Designing a minibinder against RecX

The target, regulatory protein RecX from Tolumonas: MSLSANKKSVSPLAKVLKLLARRDHSVSELTLKLKPFYSGSEIDDVIERCLRENWLNDARFAESYIRSRSSSGYGPRRIAMELQQKGVASETIRLALREANIDWQALLLWLLERRRPLPEEPAERFKLQNMLLRRGFSPDLIQRCFFSTEI

The starting binder, a minibinder of 71 residues: MPRRSREERRRAKLALLEDARDFLRDARIDMRVARRLGDREEYRAHAEFARNTRAYIRRLRAELAEIEAEG

The two are predicted to dock like this:
Amino acid sequence: MSLSANKKSVSPLAKVLKLLARRDHSVSELTLKLKPFYSGSEIDDVIERCLRENWLNDARFAESYIRSRSSSGYGPRRIAMELQQKGVASETIRLALREANIDWQALLLWLLERRRPLPEEPAERFKLQNMLLRRGFSPDLIQRCFFSTEI
Amino acid sequence: MPRRSREERRRAKLALLEDARDFLRDARIDMRVARRLGDREEYRAHAEFARNTRAYIRRLRAELAEIEAEG
């Protein structure tokens, strides 16, 4: 057993396949995980191969990420920020959010139902609205859900 | 980097940086709330998001410095 075998015996492809077997990745996520072990040209080659084989696809990654995070109660602004951090292009994020066709109002109303009765006091209402903002819901949507039409 | 899109790239990065700073401030609030409630799992999730956001801010700042050095 060689002490240096770990540095050279694992091909970039073998490393990638092991990482992808655990979960999907964005291109940028996978690239950052490969940088400690391989040269820039080796990384470029294996990433190019992954793209051709459709083992990496940022649009697919974003779609899955959006569905998972929205199911956990996060709004589109937070999800977009998380995808930006993962290196997904802004245009890709925008399209994936649109195509997900998530009813953000229904999701927010579902979250509010779990917190009934809603606070009437201004200070407590402000705290709840700020929590929803931090979860990534827009001010306009929050306002609509607190003052939804009751006819 | 195309000279023609330099100002567009700069403006876009500044907008992302402002947004990331807001999210970082909010994540720190969420960590305090989670700690006071004794919710260790929620605290770890917010702490991870805060770490990722700080790393993203550093990347955005480095990219902005590169764009500005093109002038």

The site is a mostly helical patch of the target, where Met81 sits among Arg77, Arg78, Glu82, Gln84 and Gln85, with Arg134 and the loop residue Gly136 nearby. The binder meets it with two helices. Helix 1 presents Leu16, Asp19, Ala20, Phe23, Asp26, Ile29 and Asp30, while helix 2 presents Phe49, Thr53, Tyr56 and Arg59.

All structures and effects on binding here are computed predictions, not measurements. Each variant is made from the best design so far, called the template, and compared with it. Mutations are always in the binder.

We begin with Phe23 to Arg in helix 1 and Glu42 to Ala in helix 2. Put simply, the pair is predicted to make the binder stick much less tightly. Phe23 lies against the target's Arg77, Arg78 and Met81, whereas Glu42 only grazes its Arg135. The variant has no reliable pose to inspect, but a positive charge beside two arginines is a plausible liability.

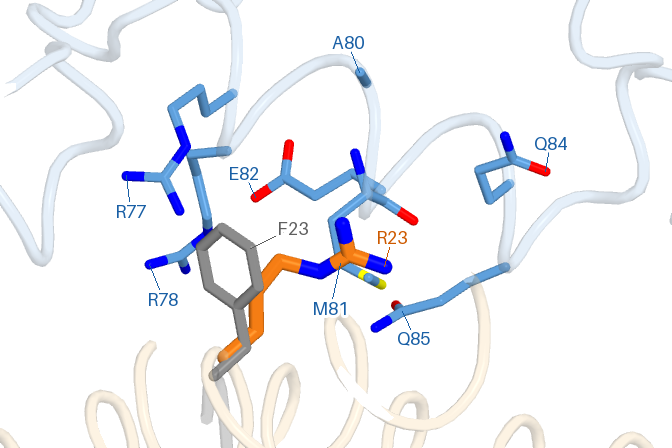
Phe23 to Arg, laid onto the template's pose near Arg77, Arg78 and Met81, with the old side chain gray, the new one orange and target residues blue. These views use one predicted model apiece and draw its polar contacts as dashes; only those that persist from model to model count as bonds in the text.

Leu16 to Glu in helix 1 and Tyr56 to Ile in helix 2, compared with the template, produce looser predicted binding. Glu16 trades leucine's packing against the target's Gln84 for hydrogen bonds to Gln84 and Ser90. Ile56 keeps tyrosine's contacts with Gln84 and Gln85 but loses Met81, as do the binder's Asp19 and Ala20. New contacts, including a salt bridge from the binder's Arg4 to the target's Glu91, apparently cannot make up for the reduced cover over methionine.

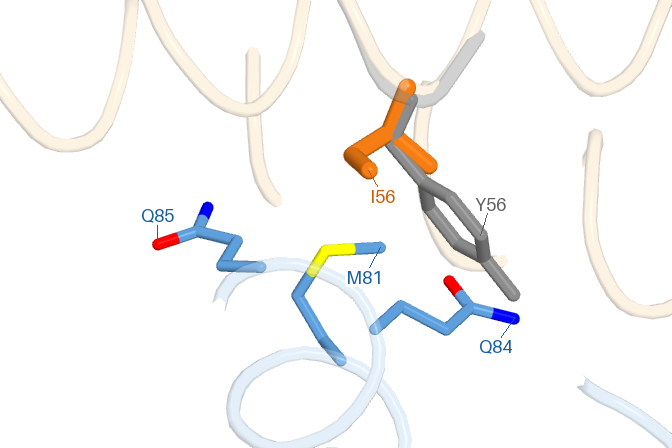
Tyr56 to Ile near Met81, Gln84 and Gln85, with the old binder laid onto the new pose.

With Asp26 to Pro and Tyr56 to Trp in place, predicted binding falls. Both new residues keep their predecessors' partners on the target: Arg134 for position 26, and Met81, Gln84 and Gln85 for position 56. A few contacts even appear elsewhere, so the contacts do not explain the loss. Proline lacks the amide hydrogen that a helix needs and may strain helix 1.

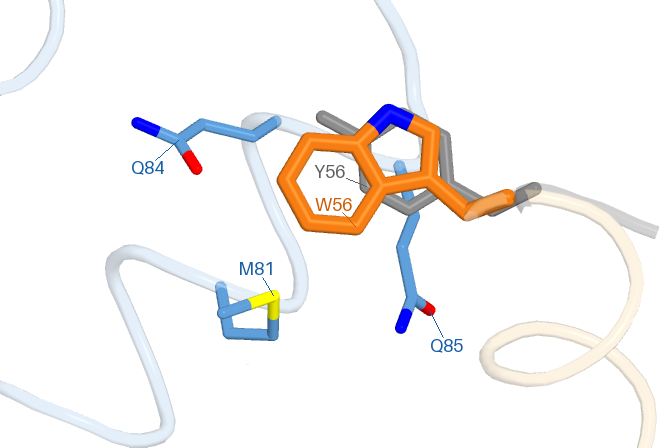
Tyr56 to Trp, with the target's Met81, Gln84 and Gln85.

Next come Asp26 to Gln and, in helix 2, Phe49 to Tyr. In short, they are expected to make the binder hold on less tightly. In the template, Asp26 rests against the target's Arg134, and Phe49 against Arg78, Met81 and Glu82. The variant's placement is uncertain, so we cannot tell whether the lost charge or the added hydroxyl matters.

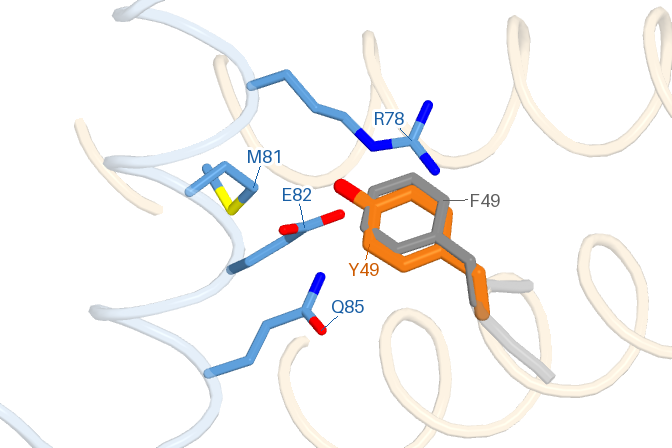
Phe49 to Tyr, with the target's Arg78, Met81, Glu82 and Gln85.

Phe23 to Asp alone, set against the template, produces far looser predicted binding. No dependable pose remains. An acid might seem a natural partner for the target's Arg77 and Arg78, but the ring it replaces offers a broad nonpolar face to those residues and to Met81. This single mutation suggests that complementary charge cannot stand in for that packing.

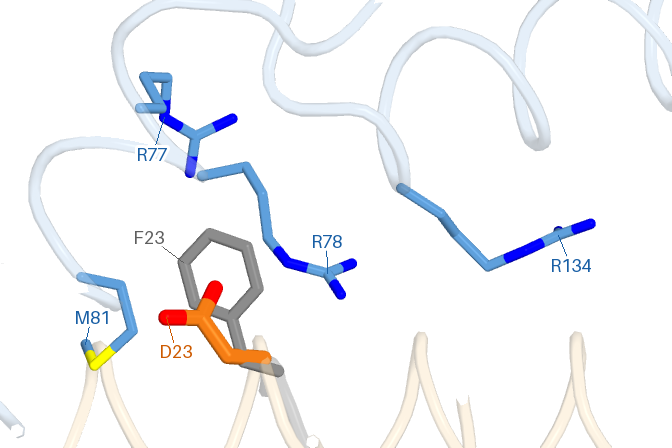
Phe23 to Asp, laid onto the template's pose near Arg77, Arg78, Met81 and Arg134.

With Phe49 to Val and Tyr56 to His in place, predicted binding falls steeply. Both original rings of helix 2 touch the target's Met81, and the variant finds no convincing position. Valine is shorter and histidine smaller and more polar, so the pair probably removes too much nonpolar surface.

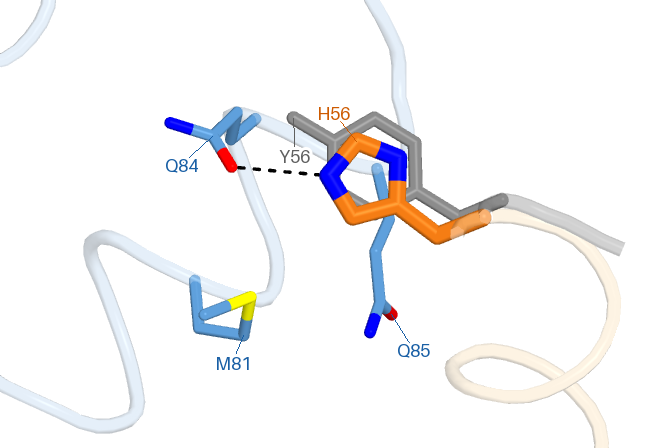
Tyr56 to His, with the target's Met81, Gln84 and Gln85.

Now take Asp22 to Glu in helix 1 and Glu68 to Asp in helix 2. Put simply, they make the binder stick more tightly in the prediction. Asp22 has no stable partner, but glutamate, one methylene longer, forms a salt bridge with the target's Arg77. Position 68 makes no lasting contact in either form, so the bridge is the likelier cause, though it is not tested alone. This variant becomes the template.

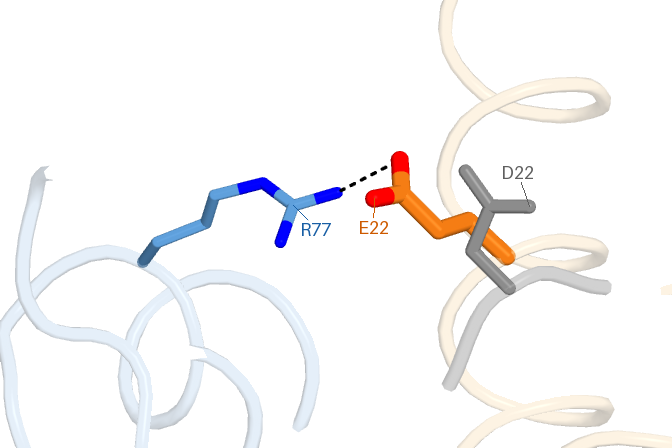
Asp22 to Glu, with the target's Arg77.

Asp19 to Glu in helix 1, compared with this new template, produces tighter predicted binding. Both acids form a salt bridge with the target's Arg77 and lean on Met81, so the partners alone do not explain the gain. The longer chain may reach them more comfortably, and glutamate generally suits helices better than aspartate. Glu19 is carried forward.

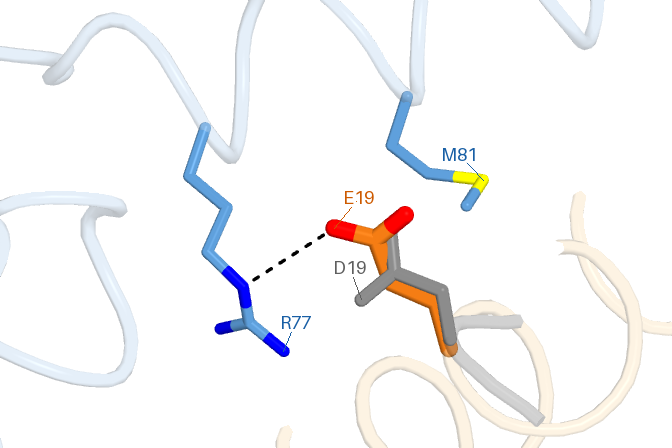
Asp19 to Glu, with the target's Arg77 and Met81.

With Asp26 to Glu and Ile29 to Val in place, both in helix 1, computed binding drops sharply. Glu26 still rests against the target's Arg134, but valine, one carbon smaller than isoleucine, loses its hold on that residue. The missing packing is a reasonable suspect, although the longer acid could also contribute.

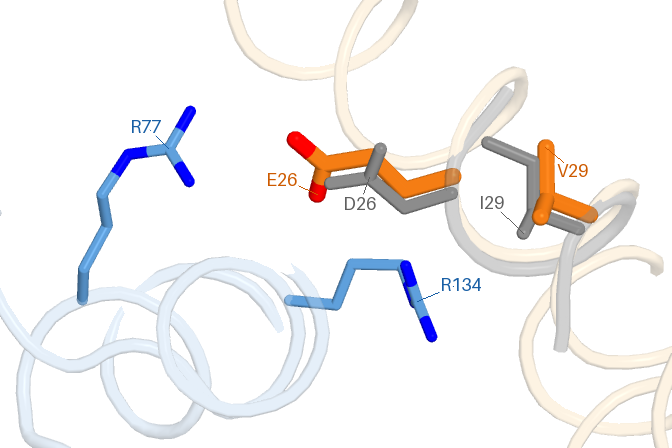
Asp26 to Glu and Ile29 to Val, with the target's Arg77 and Arg134.

Consider Phe23 to Glu with Thr53 to Ser in helix 2. Simply stated, the binder is predicted to stick far less tightly. No trustworthy pose emerges, so we cannot say whether serine keeps threonine's hydrogen bond to the target's Gln85. Given the result with aspartate, removing the ring from Arg77, Arg78 and Met81 could be explanation enough.

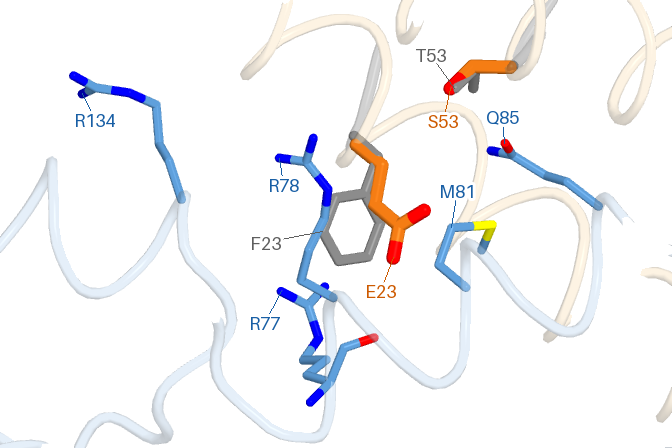
Phe23 to Glu and Thr53 to Ser, laid onto the template's pose near Arg77, Arg78, Met81, Gln85 and Arg134.

Leu16 to Phe and Tyr56 to Gln, relative to the template, produce much looser predicted binding. Leu16 contacts the target's Gln84, and Tyr56 by now hydrogen bonds to Gln84 as well as covering it, Met81 and Gln85. The variant cannot be placed with confidence. Glutamine lacks tyrosine's flat face, and a ring at position 16 may crowd the site.

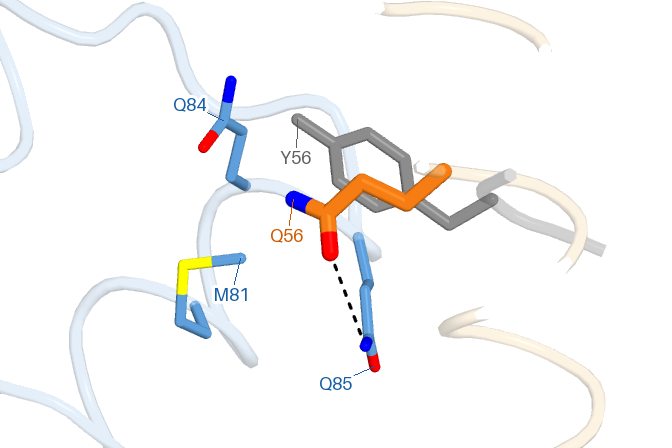
Tyr56 to Gln, with the target's Met81, Gln84 and Gln85.

With Glu19 to Gln and Glu42 to Leu in place, predicted binding falls a long way. Gln19 still touches the target's Met81 but, being neutral, loses the salt bridge to Arg77. Leu42 gives up only a marginal contact with Arg135. Since glutamine and glutamate have nearly the same shape, this points toward the charge at position 19, without excluding a role for position 42.

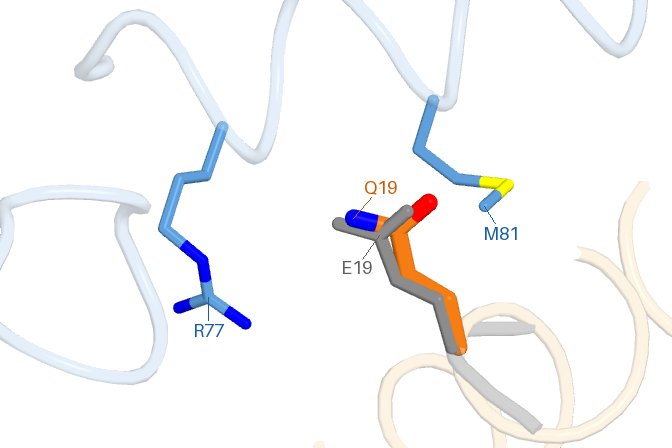
Glu19 to Gln, with the target's Arg77 and Met81.

Now Asp26 to Gly is paired with Arg59 to Thr in helix 2. Put simply, the binder is expected to stick more tightly. Gly26 hardly reaches the target's Arg134, and Thr59 loses arginine's hydrogen bond to the backbone of Gln85. Both mutations reduce contact, so the contacts offer no explanation, and neither can be credited alone. Both enter the template.

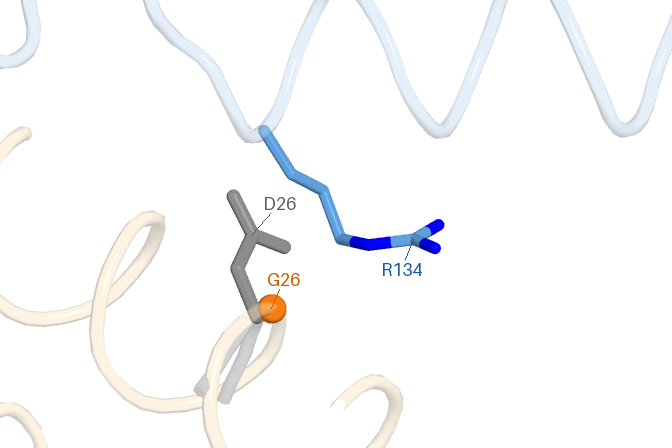
Asp26 to Gly, with the target's Arg134.

Tyr56 to Phe, compared with the template, produces roughly equivalent predicted binding. Phenylalanine keeps the packing against the target's Met81, Gln84 and Gln85 and loses the hydrogen bond to Gln84. We can infer that the ring matters more than its hydroxyl. The template retains tyrosine.

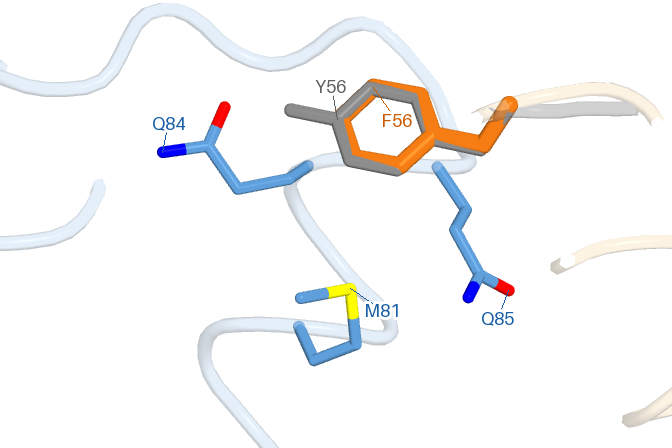
Tyr56 to Phe, with the target's Met81, Gln84 and Gln85.

With Phe23 to Arg and Ile29 to Leu in place, modelled binding falls heavily. In this template Phe23 touches the target's Gly136 as well as Arg77, Arg78 and Met81, while Ile29 lies against Arg134. The variant has no settled pose. It resembles the other charged replacements of Phe23, and so tells us little about leucine at position 29.

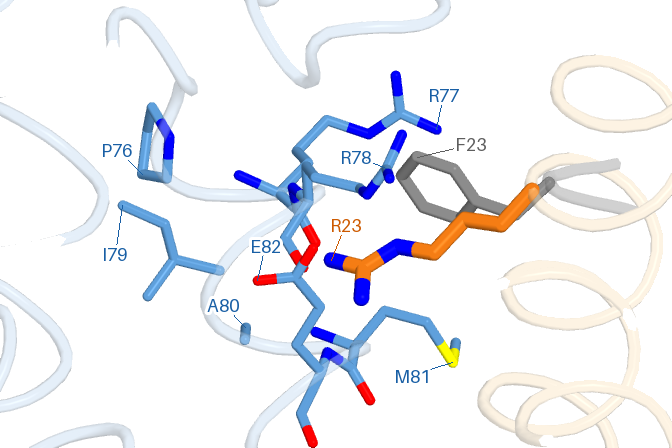
Phe23 to Arg, laid onto the template's pose beside the target's stretch from Pro76 to Glu82.

Take Phe49 to Met and Asn52 to Thr, both in helix 2. In plain terms, they are predicted to make the binder stick much less tightly. Phe49 now lies against the target's Arg78, Glu82 and Gln85, and Asn52 just brushes Gln85. Again the pose is unresolved. Flexible methionine may be a poor substitute for a rigid ring, and threonine's branching may disfavor the helix.

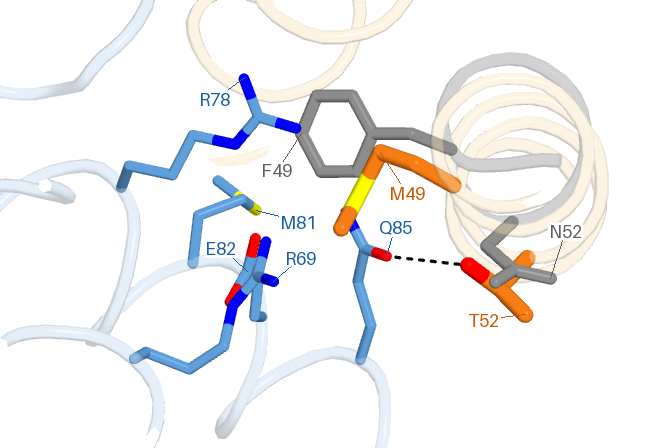
Phe49 to Met and Asn52 to Thr, with the target's Arg69, Arg78, Met81, Glu82 and Gln85.

Leu16 to Glu and Asp30 to Asn, both in helix 1, produce far looser predicted binding than the template. Asp30's packing and salt bridge with the target's Arg134 give way to a hydrogen bond from neutral asparagine. Glu16 loses leucine's contact with Gln84. The binder's Glu19 also leaves Met81, and Tyr56 loses its hydrogen bond to Gln84, so the cost may be spread across the interface.

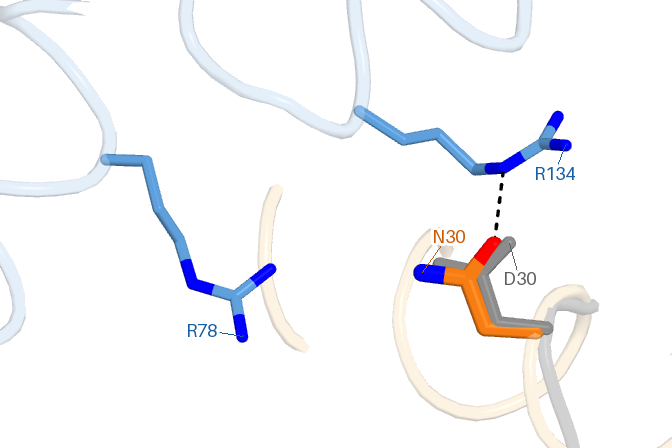
Asp30 to Asn, with the target's Arg78 and Arg134.

With Leu16 to Pro and Phe23 to Tyr in place, predicted binding drops steeply. Pro16 leaves the target's Gln84 and only skims Met81. Tyr23 stays against Arg78 and Met81 and hydrogen bonds to the backbone of Arg78, but loses Arg77 and Gly136. The binder's Glu19 and Glu22 both lose their salt bridges to Arg77, and Tyr56 its hydrogen bond to Gln84.

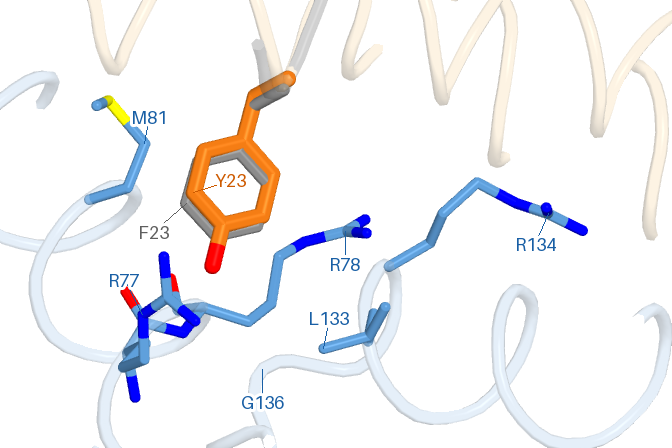
Phe23 to Tyr in the variant with Pro16, near the target's Arg77, Arg78, Met81, Arg134 and Gly136.

Then comes Phe23 to Tyr by itself. Put simply, it makes the binder stick less tightly in the prediction. The hydrogen bond to the target's Arg78 backbone appears again, and again both bridges to Arg77 vanish, along with Leu16's contact with Gln84. Accommodating the hydroxyl seems to shift the binder, so that a new bond costs several existing contacts. The loss is smaller than in the previous variant, implying that Pro16 adds a penalty of its own, perhaps by distorting the helix.

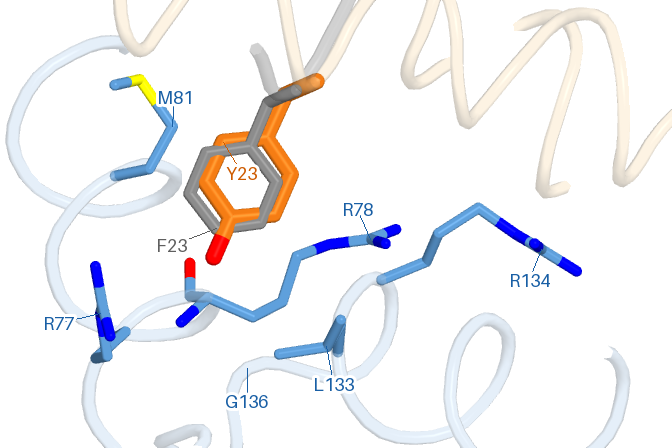
Phe23 to Tyr alone, near the target's Arg77, Arg78, Met81, Arg134 and Gly136.

The best design overall carries Asp19 to Glu, Asp22 to Glu, Asp26 to Gly, Arg59 to Thr and Glu68 to Asp. Its predicted binding is far stronger than that of the starting binder, and its interface is modelled with confidence.

Its sequence is: MPRRSREERRRAKLALLEEAREFLRGARIDMRVARRLGDREEYRAHAEFARNTRAYIRTLRAELAEIDAEG

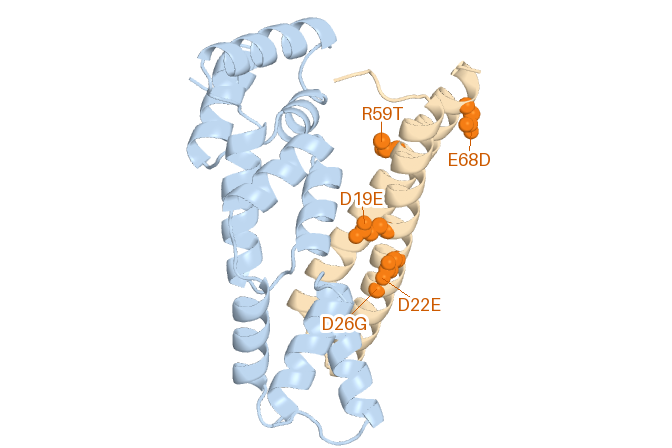
The whole final complex, with the target pale blue, the binder pale orange and the side chains that differ from the start as orange spheres.

For this target, the predictions favor a nonpolar center edged with acids. The clearest preference is for phenylalanine at binder position 23, against the target's Arg77, Arg78, Met81 and Gly136. Position 56 takes tyrosine or phenylalanine over Met81, Gln84 and Gln85. Phe49, Leu16 and Ile29 are worth retaining, although they are only changed alongside other mutations. Ala20 against Met81 and Thr53 bonded to Gln85 complete this surface.

At the edges, the predictions favor glutamates at binder positions 19 and 22 for the target's Arg77, and aspartate at 30 for Arg134. The original side chains at 26 and 59 appear dispensable. What they disfavor is a charge or hydroxyl at position 23 and, less certainly, neutralizing the bridging acids, placing proline in helix 1, or trading nonpolar packing for new hydrogen bonds.